# Reading a nanobody interface, side chain by side chain

The target is a cytoplasmic protein from Verrucomicrobiota, or possibly one domain of it.

Target sequence: MSPEASADWEKLRTWRMPFGRFQGRPLYDIPAEYLCWFEQKGWPAGDLGRLLRIVLEAKREGADAAFDPLRRG

Starting nanobody: QVQLVESGGGSVQAGGSLRLSCVASGDTLSNALMGWFRQAPGKEREGVAALVTSSLKTYYADSVKGRFTVSLDNAKNTVYLQMNSLKPEDTALYYCAAILANKDPDSNLPDPYYWGQGTQVTVSA

Backbone model:
Amino acid sequence: MSPEASADWEKLRTWRMPFGRFQGRPLYDIPAEYLCWFEQKGWPAGDLGRLLRIVLEAKREGADAAFDPLRRG
Amino acid sequence: QVQLVESGGGSVQAGGSLRLSCVASGDTLSNALMGWFRQAPGKEREGVAALVTSSLKTYYADSVKGRFTVSLDNAKNTVYLQMNSLKPEDTALYYCAAILANKDPDSNLPDPYYWGQGTQVTVSA
């Protein structure tokens, strides 16, 4: 795991959606259908958009369970 | 409905500064992500800077960190992008965008995404 991937994992552990209908929800618990909307319209700037994109890609690859250790809060 | 009107674009020499403005009208921005995208000819549109209107949290593309600052004037319903130390690579059409929480609690639709018409920024060497 690269240092960048390790930093992303730590952000996924602590970050919650900062706005919108899923405000306050961990990013990995946002539905893939909602995340596809950002893909169509444009990812938000910076780490927020990057992390949301990572979550969507994982869910599409059938890897949502990789986030299960984070869900045991 | 939300309407977004950008202004402040123009031509500047490398190293210069510009300030873009985006005036929002029509709806409340109380739970929104406001931001700036840019698109250069032949390239994909990219997010440049964003601001959460309720918390004032900000996010930036790595390519602009330390040079660009996004800010909000709630009284004027206006989001600004202060662009310093401009480079020719910053040349693009800059769009203001807003994502607002869907007000319909029964809706399965995603949050609405609104766009302005864009303002051109040209940075000469």

Numbering runs sequentially along each chain, rather than by an antibody scheme. Nothing here is measured in a lab: the structures are predicted, and each outcome comes from a computed score of the interface.

In the starting design, the binder's CDR1 places N31 at target G20 and L33 against F19 and P44. In CDR2, V52 meets target P18, while Y59 rests on W15 and L48. CDR3 reaches the target loop around R21 and the helix bearing Y34, W37, F38 and K41. Framework residues F37 and R45 contact the target's K41–W43 stretch.

Every replacement is in the binder. Each candidate is compared with the baseline, the best design so far.

## 1. Position 110

What does P to M at position 110 in CDR3 do?

Result: The candidate scores above the starting design and becomes the baseline. Proline packs only on target W37, whereas methionine also reaches E33 and Y34. A longer side chain and a freer backbone may fit this helix more comfortably.

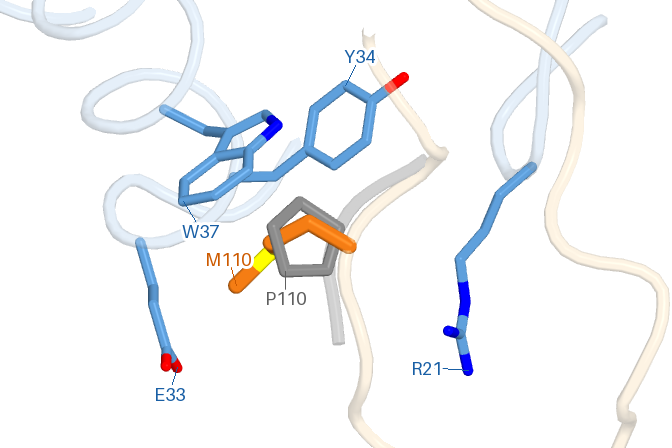
P to M at position 110 near target E33, Y34 and W37, with the old side chain gray, the new one orange and the target blue. Dashes in these pictures mark polar contacts in a single prediction; the text counts only contacts that most of the models share.

## 2. Position 111

How does D to Y at position 111 in CDR3 fare?

Result: Predicted binding is weaker, so the baseline stays. Aspartate hydrogen-bonds with target R21, Y34 and W37. Tyrosine retains only packing on Y34, and its ring may be too bulky here.

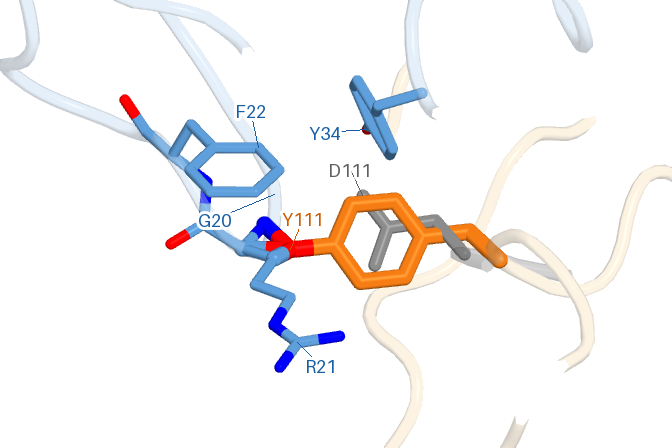
D to Y at position 111 beside target R21 and Y34.

## 3. Position 101

What follows from A to D at position 101 in CDR3?

Result: The candidate is superior by the score, and D101 is kept. Alanine only touches target G20. Aspartate also packs on R21 and hydrogen-bonds to its backbone and to Y34, suggesting that this spot rewards a polar group. Binder N31 gains a backbone bond with G20, though S107 loses its bond to R21.

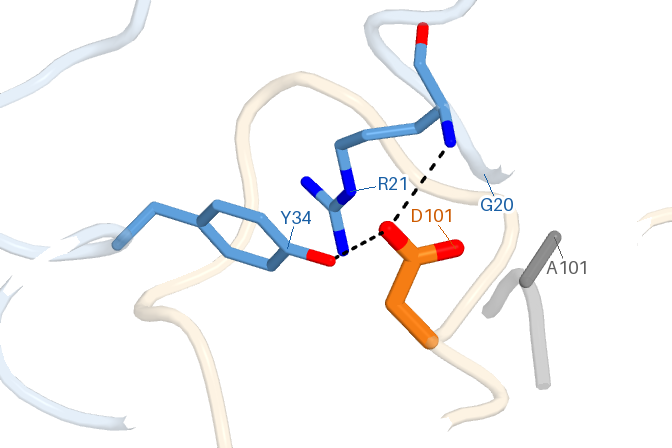
A to D at position 101 with target G20, R21 and Y34.

## 4. Position 54

What about S to R at position 54 in CDR2?

Result: It scores below the baseline and is dropped. Both side chains merely graze target Q23, so local contacts explain little. Elsewhere, binder N31 loses its backbone-to-backbone bond with G20.

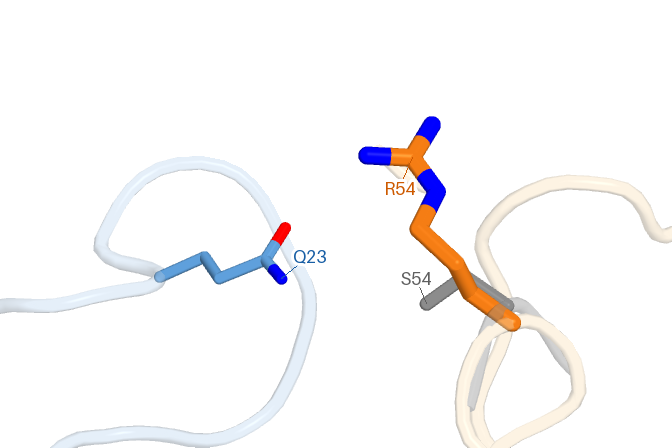
S to R at position 54 near target Q23.

## 5. Positions 33 and 59

How do L to F at position 33 in CDR1 and Y to L at position 59 in CDR2 fare together?

Result: Predicted binding is much weaker, and neither is kept. F33 still meets target F19 and P44 but loses L48, while L59 keeps L48 but loses W15. Binder N31 and Y113 also lose hydrogen bonds. The pairing prevents blaming either replacement alone.

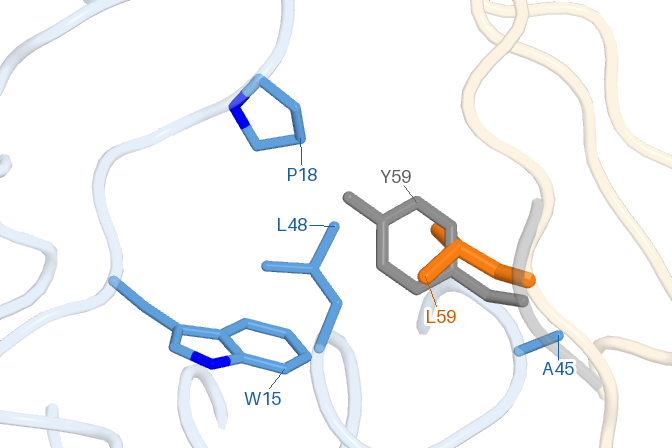
Y to L at position 59 among target W15, P18, A45 and L48.

## 6. Positions 52 and 111

What happens with V to T at position 52 in CDR2 plus D to V at position 111?

Result: The pair scores above the baseline, and both carry forward. Threonine packs on target P18 as valine does. In the outgoing baseline, D111 touches W37 and forms a salt bridge with K41. V111 trades that bridge for a backbone bond to K41 and packs on Y34, W37 and F38. A compact hydrophobic group plausibly suits these rings, but neither replacement is tested alone.

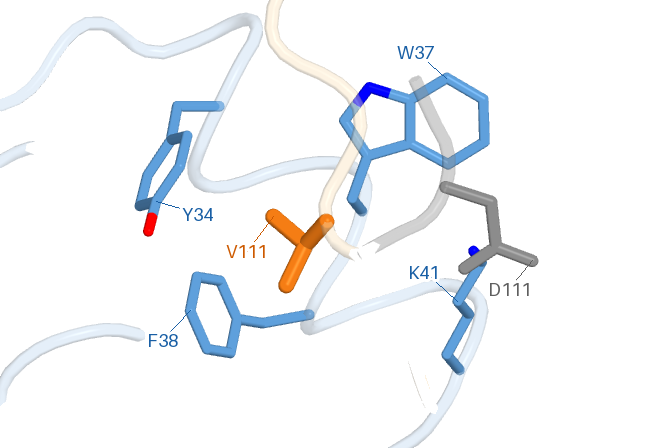
D to V at position 111 with target Y34, W37, F38 and K41.

## 7. Positions 33 and 109

What comes of L to Y at position 33 with L to I at position 109 in CDR3?

Result: The candidate is far inferior by the score and is set aside. Y33 keeps target F19 and P44 and adds a bond to the backbone of A45. I109 stays on Y34 but exchanges P31 for E33, and binder D101 loses its bond to R21. Either the larger ring or isoleucine's branching near the backbone could disturb the fit.

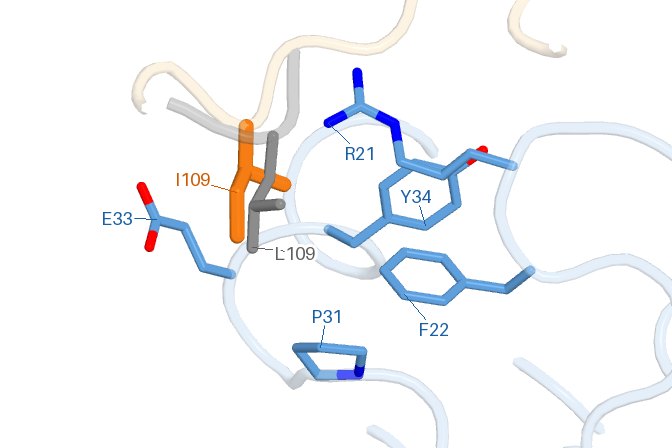
L to I at position 109 near target P31, E33 and Y34.

## 8. Position 59

How does Y to I at position 59 fare alone?

Result: It scores far below the baseline, so tyrosine stays. Isoleucine touches target A45 and L48 but, like leucine earlier, misses W15. Tyrosine's long, flat ring appears necessary to span W15 and L48.

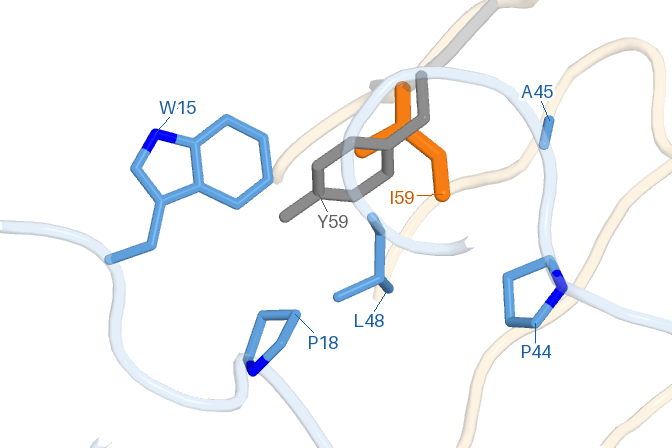
Y to I at position 59 with target W15, A45 and L48.

## 9. Positions 105 and 109

What do P to L at position 105 and L to Q at position 109, both in CDR3, do?

Result: Predicted binding is weaker, and the baseline holds. Position 105 only brushes target R21 either way. Q109 bonds to R21 through its backbone, giving up leucine's packing on P31 and Y34 and its backbone bond to W37. Binder D101 gains a salt bridge with R21, but N31 loosens from G20. Lost hydrophobic packing may matter, though the replacements are not separated.

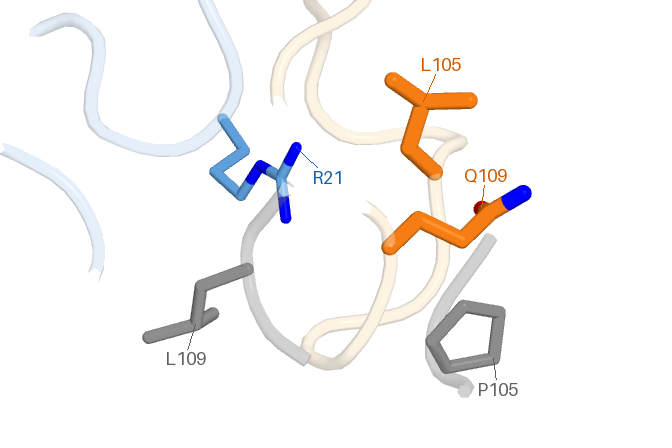
L to Q at position 109 and P to L at position 105 near target R21, with the old binder laid onto the new pose.

## 10. Position 109

And L to F at position 109?

Result: The candidate scores about level with the baseline, so leucine stays. Phenylalanine keeps target P31 and Y34 and adds R21, F22 and E33, but lacks the backbone bond to W37. Touching more residues brings no evident gain.

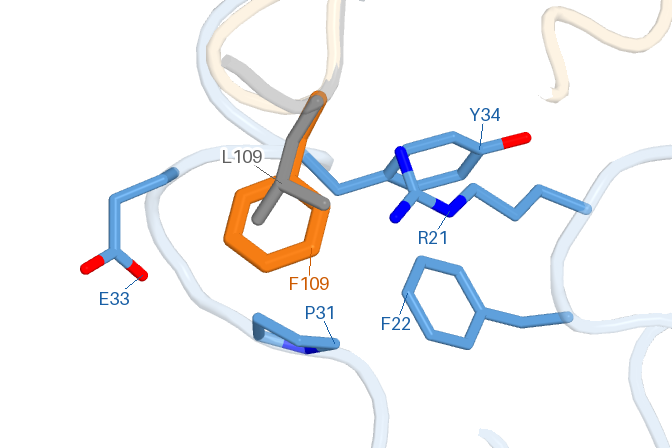
L to F at position 109 among target R21, F22, P31, E33 and Y34.

## 11. Position 110

What does M to F at position 110 do?

Result: Predicted binding is essentially unchanged, and methionine remains. Both side chains pack on target W37, which seems to accept either a flexible hydrophobic chain or a ring.

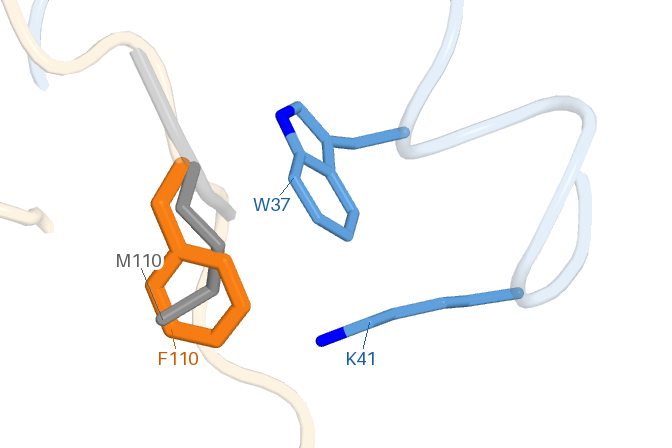
M to F at position 110 near target W37 and K41.

## 12. Position 110

How does M to P at position 110, the starting residue, fare now?

Result: It is much inferior by the score and is not kept. Proline still touches target W37, but neighboring binder L109 loses P31 and Y34. Since methionine and phenylalanine both serve, proline's constrained backbone may be what misplaces the loop.

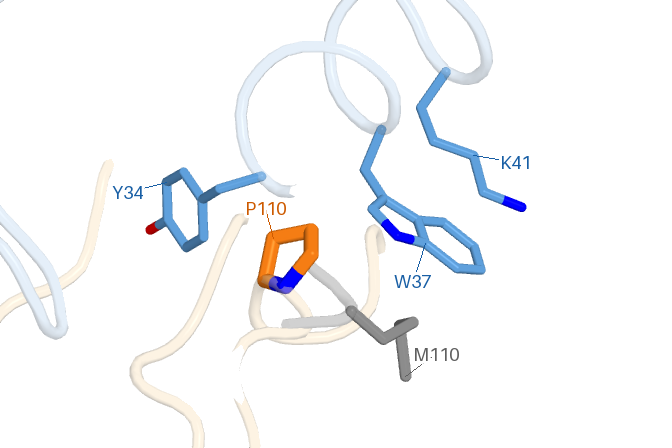
M to P at position 110 with target Y34, W37 and K41.

## 13. Position 31

What follows from N to I at position 31 in CDR1?

Result: The candidate scores below the baseline, so asparagine stays. N31 packs on target F19 and G20 and hydrogen-bonds to G20 and Q23. Isoleucine, with no polar side-chain group, holds no lasting contact. Binder D101 also loses G20 and R21, suggesting that N31 helps position its neighbors.

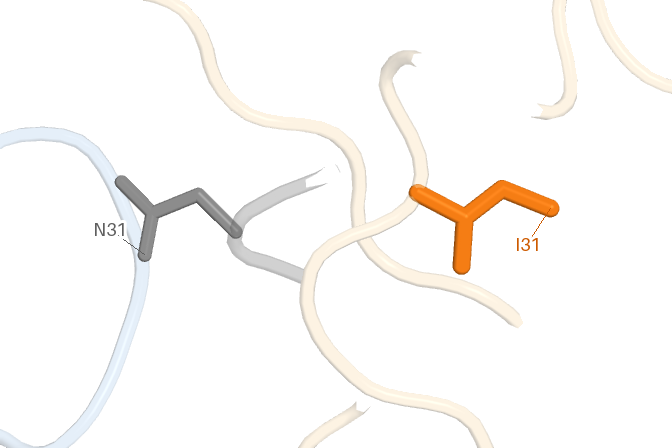
N to I at position 31, with the old binder laid onto the new pose and no target residue close enough to draw.

## 14. Position 32

What about A to L at position 32 in CDR1?

Result: Predicted binding is far weaker, and alanine is retained. Both residues only skim target F19. However, binder N31 loses packing and a backbone bond at G20, and L109 loses P31. The added bulk may act indirectly by shifting the loops.

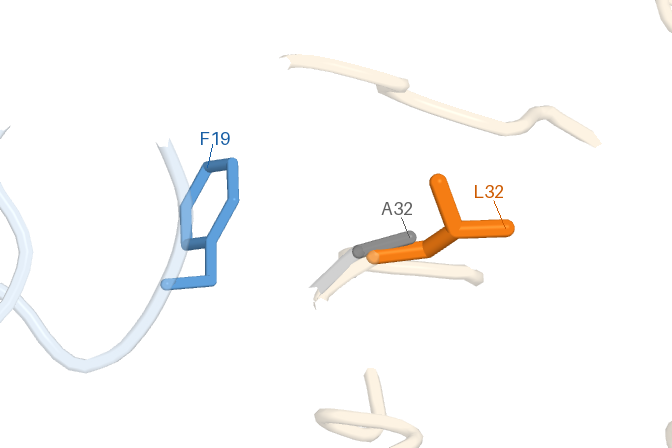
A to L at position 32 beside target F19.

## 15. Position 54

How does S to N at position 54 fare?

Result: The score is about the same, and the baseline stands. Serine lightly touches target P18 and Q23, while asparagine has no persistent contact. Those glancing contacts seem to contribute little.

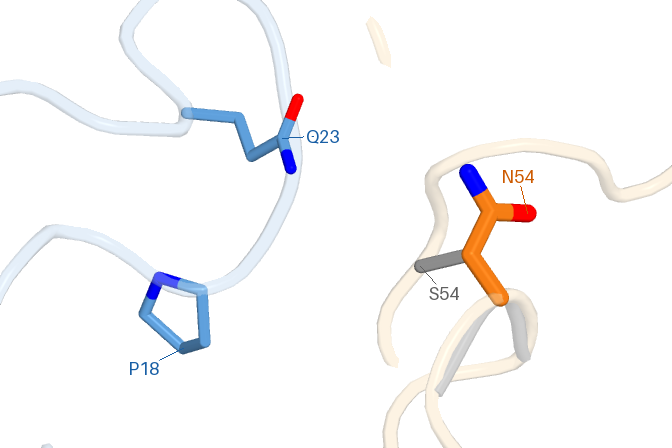
S to N at position 54 near target P18 and Q23.

## 16. Position 101

What does D to S at position 101 do?

Result: Predicted binding is comparable, and aspartate stays. Serine preserves both the packing on target G20 and the bond to R21's backbone. Aspartate's earlier advantage over alanine therefore probably reflects hydrogen bonding more than charge.

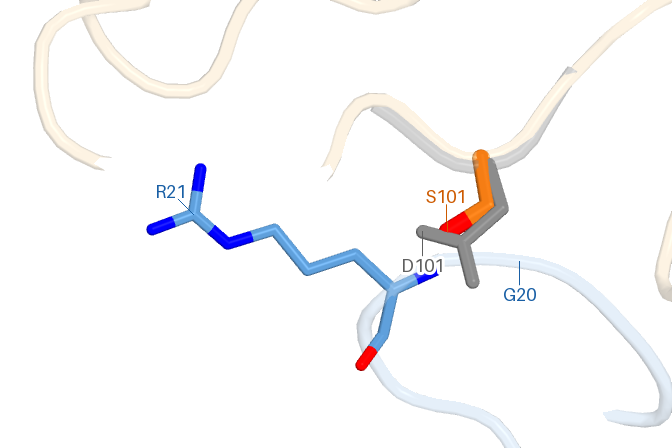
D to S at position 101 with target G20 and R21.

## The final design and what the target wants

The best design is candidate 6, carrying T52, D101, M110 and V111. It scores far above the start, and its interface is predicted with confidence.

Final sequence: QVQLVESGGGSVQAGGSLRLSCVASGDTLSNALMGWFRQAPGKEREGVAALTTSSLKTYYADSVKGRFTVSLDNAKNTVYLQMNSLKPEDTALYYCAAILDNKDPDSNLMVPYYWGQGTQVTVSA

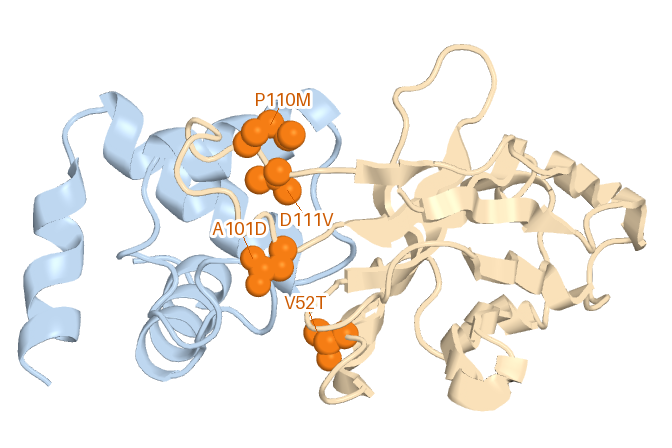
The final complex, with the target pale blue, the binder pale orange and side chains that differ from the start as orange spheres.

Along the target's G20–Q23 loop, the predictions favor small hydrogen-bonding side chains: asparagine at binder position 31, and aspartate or serine at 101. Around target P31 and the aromatic helix, they favor hydrophobic ones: leucine or phenylalanine at 109, and methionine or phenylalanine at 110. Valine at 111 is also favored, though only tested alongside T52. Binder Y59 bridges target W15 and L48, while L33, F37, I99 and Y113 supply further packing.

The predictions argue against proline at 110, tyrosine at 111, isoleucine at 31 or 59, leucine at 32 and arginine at 54. Aromatic rings at 33 are also suspect, although both appear only in paired replacements.